# A minibinder against the molecular chaperone Tir

Target, the molecular chaperone Tir: MRTTGPMPMCSLPEGFMKKEVNKLLKSLGKSLGLKNLILDDNNHCILLFDEKIVLNLELKEETERLVVYAYVGEVPLEDRENVFECLLEANCFWKETGGATIGIDKQSQTIVLAYSVDLPLKKPEAFEENLASFVEVVETWVDRLEKMAQAAAEVLGDDE

Starting minibinder: MRRFAAFYNSDTDRVEFAFEGSEGLSEEEREKKLAYYLKAIILIGENYFLRLLRLAAEAGGSEEAYEEAKEEHERHLKKMLEQFEELRKQ

The two are predicted to dock like this:
């Protein structure tokens, strides 16, 4: 016994997702004054703002998602438990991540803020606004983690 | 402060820069702009290296994979710094 569902009307050309993302990136590039903003052959894009915020955009064709992420700090050598508790609390109901997730990348020992969206986008016109909102959350976490690292270093340095 | 943006294209090993208010810069303003370009190259290079390390780990984490990532990072950084020197001459 064999069942066949209706044939989907989804006969998109190969590479449709990459073309969609590159269209959005070209529009963003015009807003920023960048002429050639597109995904590379590895489906990745590195974009820096205002000398300090570096965003990574990565097309995951296998999961049909665009992943946007930033390295916001280093995993500390000391007092890791307090930092990890802070990250876990921030993720709870996304209350301090603006809908993104914050975690660690074991390989690089970095703290990473990331979100993803399904492709094709339901609201392509909101892409740049959502990206700008993410940048604000990234800036906040970079500052917060730097202050936490400085405070931890001062406590440990006072053990004389 | 005017918006400054930079984009790295690993297909060409070049950084594209955008800086508002590009014409009529004083020598001091030009020097500050070049300092931003250099900082952008360093930050992009460090960020790109972190990605190369992650990809090496995902490919199995062999010593050879990490060495290839390190060599690729050094090559990309060298190319971006050569580009920076070209920009300084303009």
């Amino acid at each position: 016994m064999r069942t066949t569902g209706p044939m989907p009307m989804c006969s998109l050309p190969e590479g449709f997702m990459k073309k969609e993302v590159n269209k959005l990136l070209k529009s963003l590039g015009k807003s920023l004054g960048l002429k050639n903003l597109i995904l590379d052959d590895n489906n990745h894009c590195i974009l820096l703002f205002d000398e300090k915020i570096v965003l990574n955009l990565e097309l995951k064709e296998e999961t049909e998602r665009l992943v946007v992420y930033a390295y916001v700090g280093e995993v500390p050598l000391e007092d890791r438990e307090n930092v990890f508790e802070c990250l876990l609390e921030a993720n709870c109901f996304w209350k301090e991540t603006g809908g993104a997730t914050i975690g660690i990348d074991k390989q690089s020992q970095t703290i990473v803020l990331a979100y993803s969206v399904d492709l094709p986008l339901k609201k392509p016109e909101a892409f740049e606004e959502n990206l700008a909102s993410f940048v604000e959350v990234v800036e906040t976490w970079v500052d917060r983690l730097e202050k936490m690292a400085q405070a931890a270093a001062e406590v440990l340095g006072d053990d004389e | 402060m005017r918006r400054f943006a930079a984009f790295y294209n690993s297909d060409t090993d070049r950084v594209e820069f955008a800086f508002e208010g590009s014409e009529g810069l004083s020598e001091e303003e030009r020097e500050k702009k070049l300092a931003y370009y250099l900082k952008a190259i360093i930050l992009i290079g460090e960020n790109y290296f972190l990605r190369l390390l992650r990809l090496a780990a995902e490919a199995g984490g062999s010593e050879e994979a990490y060495e290839e990532a390190k060599e690729e990072h050094e090559r990309h950084l060298k190319k971006m710094l050569e580009q920076f020197e070209e920009l300084r001459k303009q």

All structures and binding changes described here are computed predictions, not laboratory measurements.

## The binder's strand and helices

Trial 1 combines Ala6Ile and Tyr66Arg. In the starting binder, the first baseline, Ala6 pairs backbones with target Leu48, and Tyr66 hydrogen-bonds to target Gln107. The combination likely disfavors complex formation and is dropped. Ile6 keeps the pairing and rests against Leu48, but Arg66 only grazes Gln107. Either the lost hydrogen bond or crowding beside the strand could be responsible.

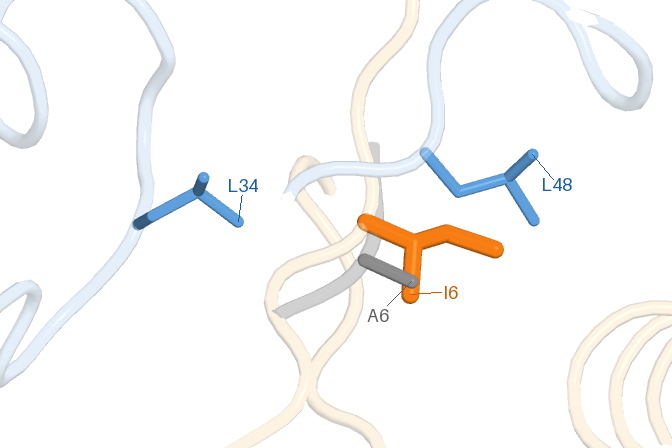
Ala6Ile near target Leu34 and Leu48, with the old side chain gray, the new one orange and target residues blue. Each close-up shows one of several predicted models, with close polar atoms joined by dashes; the text follows the consensus of the predictions, so the two can differ.

Trial 2 makes Ala5Ile and Tyr48Lys, at residues touching target Leu32 and Ile46, respectively. There is reason to expect neither stronger nor weaker binding, so the baseline stays. Both contacts survive, and Ile5 also reaches target Phe49.

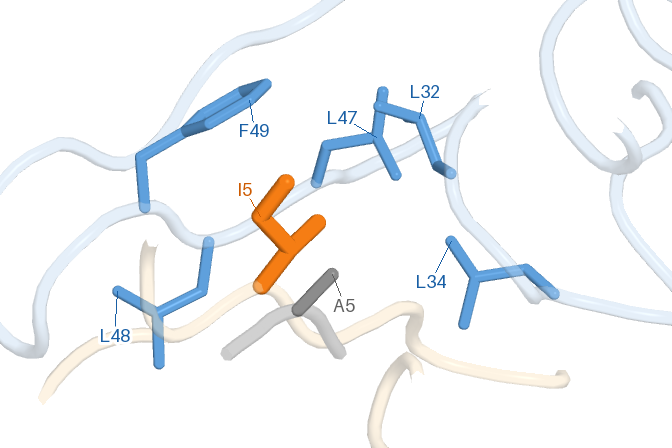
Ala5Ile near target Leu32, Leu34 and Phe49.

Trial 3 pairs Phe7Ala with Tyr36Trp. Phe7 lies against target Leu34, Asn36, Leu37 and Cys45, and Tyr36 against target Glu51. The pair is predicted to make binding stronger and enters the baseline. Ala7 retains only Leu34, Trp36 keeps Glu51, and binder Arg3 gains salt bridges to target Asp50 and Glu139. Removing the phenyl ring may let the strand settle differently, but neither mutation is tested alone.

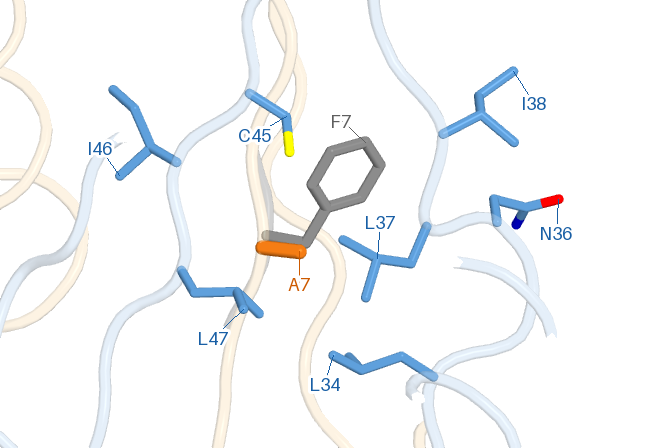
Phe7Ala near target Leu34, Asn36, Leu37 and Cys45.

Trial 4 introduces Ile44Tyr and Arg54Val. Ile44 touches target Ile46, while Arg54, near target Lys60, forms a salt bridge with target Glu58 and a hydrogen bond with target Tyr69. Predicted engagement wanes sharply, and both mutations are discarded. Val54 loses these polar bonds, Tyr44 adds contact with target Leu48, and binder Tyr8 loses its backbone pairing with Ile46. The missing charge and a disturbed strand may both contribute.

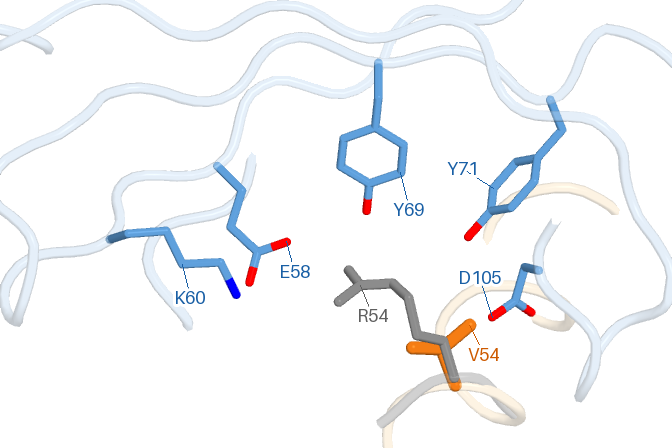
Arg54Val near target Glu58, Lys60 and Tyr69.

## The loops and the central contact surface

Trial 5 tests Glu16Asn and Arg51His. Glu16 hydrogen-bonds to the target backbone at Lys35 and Asn36, and Arg51 bonds to target His44 and Glu58. The mutations likely leave complex formation unaffected and are not kept. Asn16 retains the Lys35 bond, while His51 touches His44 without a salt bridge to Glu58, suggesting that this bridge is dispensable.

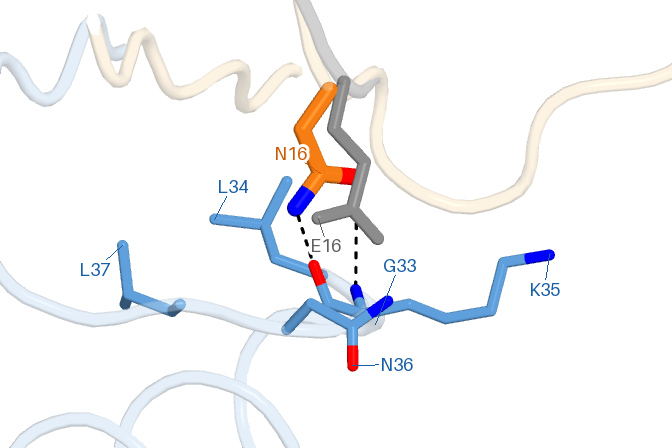
Glu16Asn near target Leu34, Lys35 and Asn36.

Trial 6 makes Glu20Arg and Leu43Phe. Glu20 scarcely reaches target Lys35, and Leu43 meets target Leu48 and Glu51. Binding can be expected to be neither stronger nor weaker, and the baseline stands. Arg20 bonds to the backbone of target Ser31, and Phe43 meets target Glu51 and Lys52. The loss of binder Arg3's salt bridges may offset any gain.

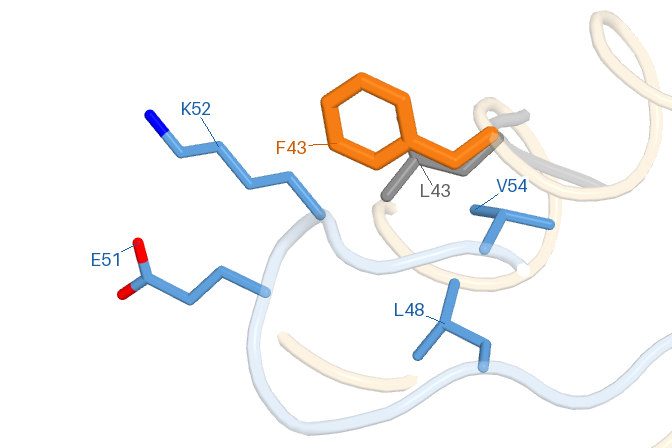
Leu43Phe near target Leu48, Glu51 and Lys52.

Trial 7 combines Arg3Val and Ser10Val. Arg3 touches target Phe49 and Val135 and forms salt bridges with Asp50 and Glu139; Ser10 hydrogen-bonds to target Asp40. The mutations make predicted binding weaker and are dropped. Val3 has no lasting contact, and Val10 touches Asp40 without bonding. Nonpolar side chains probably suit these acidic patches poorly.

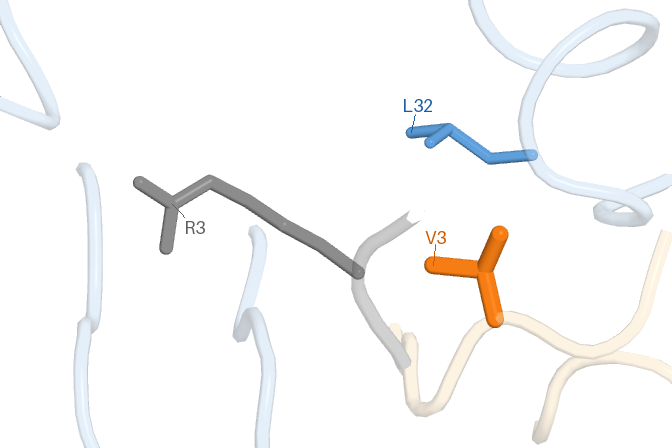
Arg3Val with target Leu32, the old binder superimposed on the new pose.

Trial 8 introduces Phe19Thr and Arg51Gln. Phe19 touches target Leu32 and pairs backbones with target Gly33; Arg51 engages target His44 and Glu58. Modelled engagement persists essentially unchanged, as does the baseline. Thr19 loses its hold, while Gln51 touches target Ile46 and hydrogen-bonds to target Asn56 and Tyr69, possibly compensating.

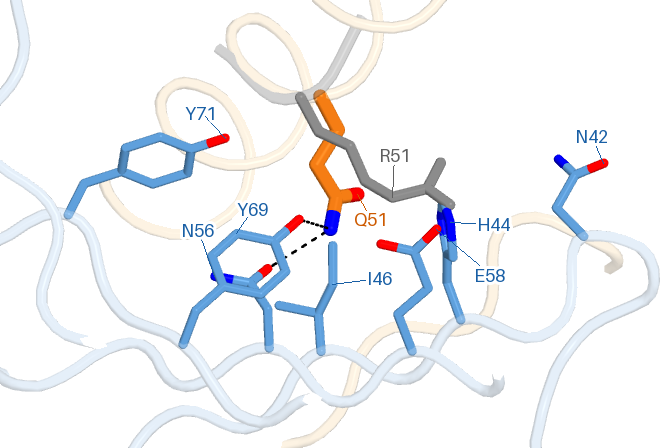
Arg51Gln near target His44, Asn56, Glu58 and Tyr69.

Trial 9 tests Ala5Asp and Glu20Asp. Ala5 contacts target Leu32 and Phe49, and Glu20 grazes target Lys35. Complex formation is likely unaffected, and neither mutation is kept. Asp20 makes no lasting contact. Asp5 trades the hydrophobic patch for target Leu48 and hydrogen bonds to the backbone of target Asp50 and Glu51, suggesting that this end of the strand can shift to accommodate a charge.

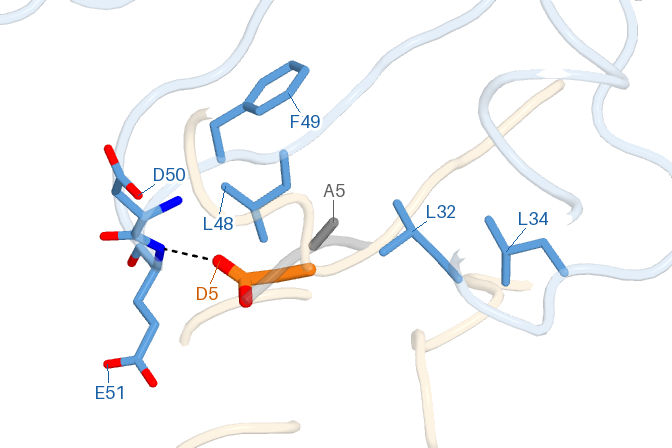
Ala5Asp near target Leu48, Phe49, Asp50 and Glu51.

Trial 10 pairs Asp11Pro with Asn47Gly. Asp11 touches target Asp40 and bonds to the backbone of target Asp41 despite their like charges. Asn47 touches target Val54 and Tyr71 and hydrogen-bonds to target Asn56. There is reason to expect weaker binding, so the baseline stays. Pro11 contacts only target Ile38, and Gly47 hardly reaches the target. Neither replaces the lost hydrogen bonds, and glycine may also loosen the helix.

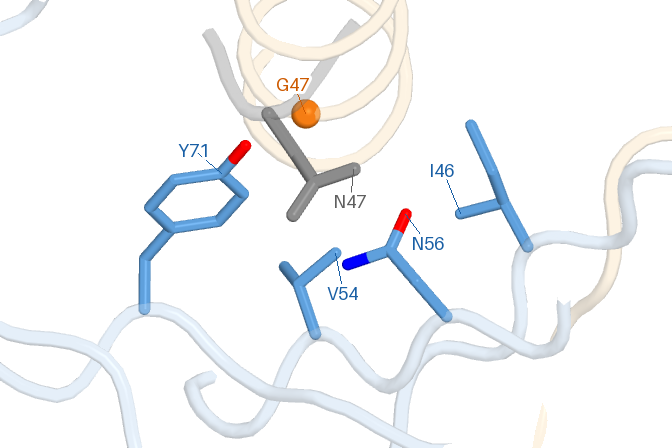
Asn47Gly near target Val54, Asn56 and Tyr71.

## Around target Leu48

Trial 11 makes Met1Asn and Ala6Trp. Met1 has no persistent contact, while Ala6 touches target Leu48 and pairs with its backbone. The mutations are predicted to weaken binding and are discarded. Asn1 remains free and Trp6 keeps Leu48, but binder Asn9 and Ser10 lose hydrogen bonds to target Ile38 and Asp40. Together with trial 1, this suggests that bulk at position 6 is unwelcome, although neither trial isolates it.

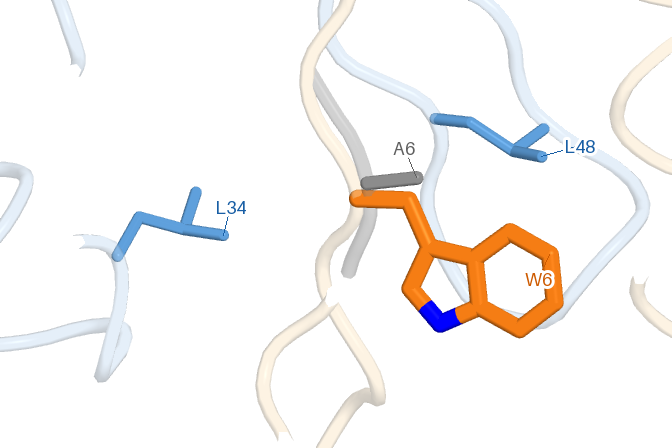
Ala6Trp near target Leu34 and Leu48.

Trial 12 combines Asp11His and Ala40Trp. Asp11 lies against target Asp40 and Asp41, and Ala40 just brushes target Leu48. Computed engagement wanes greatly, and the pair is dropped. Trp40 reaches Leu48 and bonds to the backbone of target Asp50 and Glu51, yet His11 almost disengages, and binder Asn9 and Ser10 again lose hydrogen bonds. The new contacts apparently cannot make up for a loosened loop.

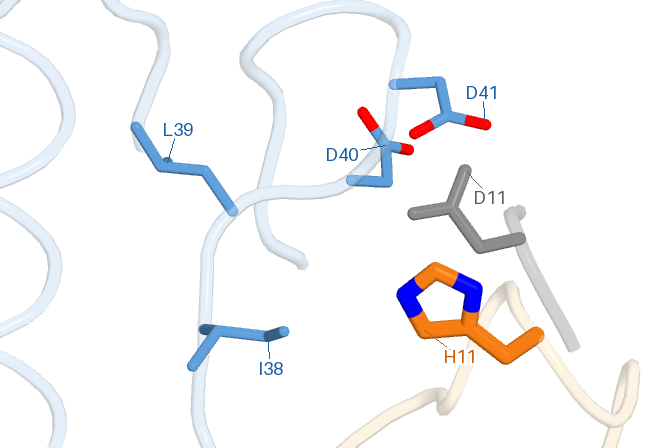
Asp11His near target Ile38, Asp40 and Asp41.

## The strand's ends and the helix face

Trial 13 introduces Phe4Tyr and Leu50His. Phe4 pairs backbones with target Asp50, and Leu50 touches target Tyr71 and Thr110. The mutations likely leave complex formation unaffected, and the baseline stands. These contacts persist, which may explain the tolerance, and His50 also meets target Ser108.

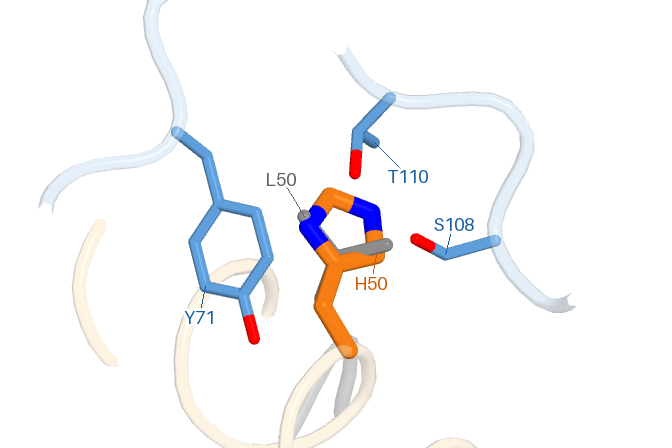
Leu50His near target Tyr71, Ser108 and Thr110.

Trial 14 tests Ala5Val and Asp11Asn. Ala5 touches target Leu32 and Phe49, and Asp11 bonds to the backbone of target Asp41, close to its negative charge. There is reason to expect stronger binding, and both mutations join the baseline. Val5 adds target Leu34. Asn11 sheds the charge while preserving the hydrogen bond that proline and histidine lose, so it plausibly relieves repulsion without releasing the loop.

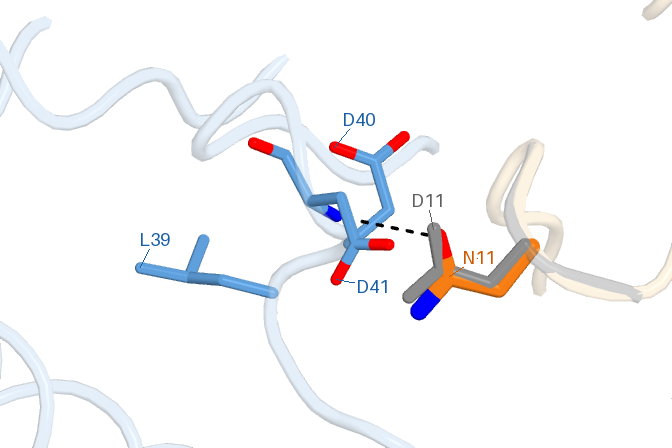
Asp11Asn near target Leu39, Asp40 and Asp41.

Trial 15 makes Phe4Leu and Arg51Tyr. Phe4 pairs with target Asp50 and touches target Glu51; Arg51 touches target His44 and bridges to target Glu58. The mutations make modelled binding stronger and are carried forward. Leu4 keeps both partners, while Tyr51 keeps only His44. An aromatic ring may suit that histidine, though the His51 variant shows no gain, and the contacts do not clearly explain the result.

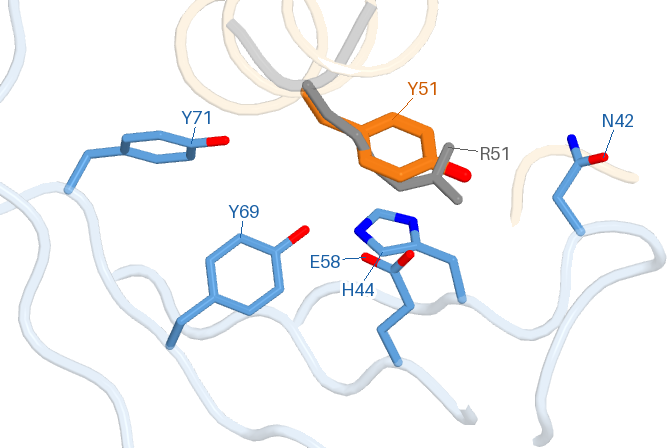
Arg51Tyr near target His44, Glu58 and Tyr69.

Trial 16 pairs Val5Ala with Glu16Asp. Val5 touches target Leu32, Leu34 and Phe49, and Glu16 bonds to the target backbone at Lys35 and Asn36. Predicted engagement stays about the same, so the baseline is retained. Ala5 leaves the patch and pairs backbones with target Leu48, while Asp16 touches only Leu34. Binder Leu4 moves onto target Leu28 and Leu32, perhaps compensating.

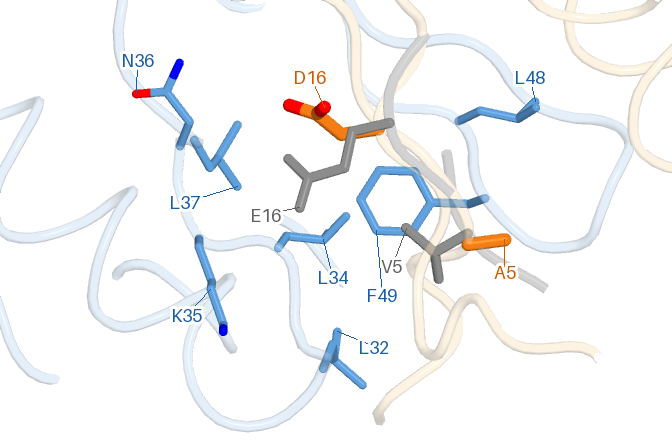
Glu16Asp and Val5Ala near target Leu32, Leu34, Lys35, Asn36 and Phe49.

## What the target wants from a binder

The best design carries Phe4Leu, Ala5Val, Phe7Ala, Asp11Asn, Tyr36Trp and Arg51Tyr, and is predicted to bind far better than the start.

Its sequence: MRRLVAAYNSNTDRVEFAFEGSEGLSEEEREKKLAWYLKAIILIGENYFLYLLRLAAEAGGSEEAYEEAKEEHERHLKKMLEQFEELRKQ

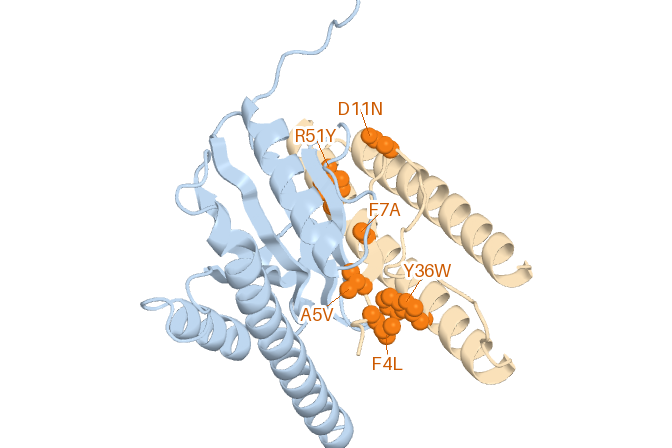
The final complex, with the target pale blue, the binder pale orange and side chains that differ from the start as orange spheres.

The predictions favor a binder whose positions 4, 6 and 8 pair backbones with target Asp50, Leu48 and Ile46. They favor small side chains at binder positions 6 and 7 and modest aliphatic ones at 4 and 5, though 5 is tolerant. The target's acidic patches are best met by Arg3 near target Asp50 and by neutral hydrogen-bonding residues, Ser10 and Asn11, at target Asp40 and Asp41.

Along the binder's helix, the favored design places Trp36 against target Leu48 and Glu51, Ile44 on target Ile46, Asn47 at target Asn56, Tyr51 on target His44, and Arg54 at target Glu58 and Tyr69. On the next helix, Tyr66 bonds to target Gln107.

Because the mutations come in pairs, individual assignments remain inferences. With that caution, the predictions argue against added bulk at binder positions 6, 40 and 44, a negative charge at 11, and replacements that give up the polar bonds at 3, 10, 11, 47, 54 and 66.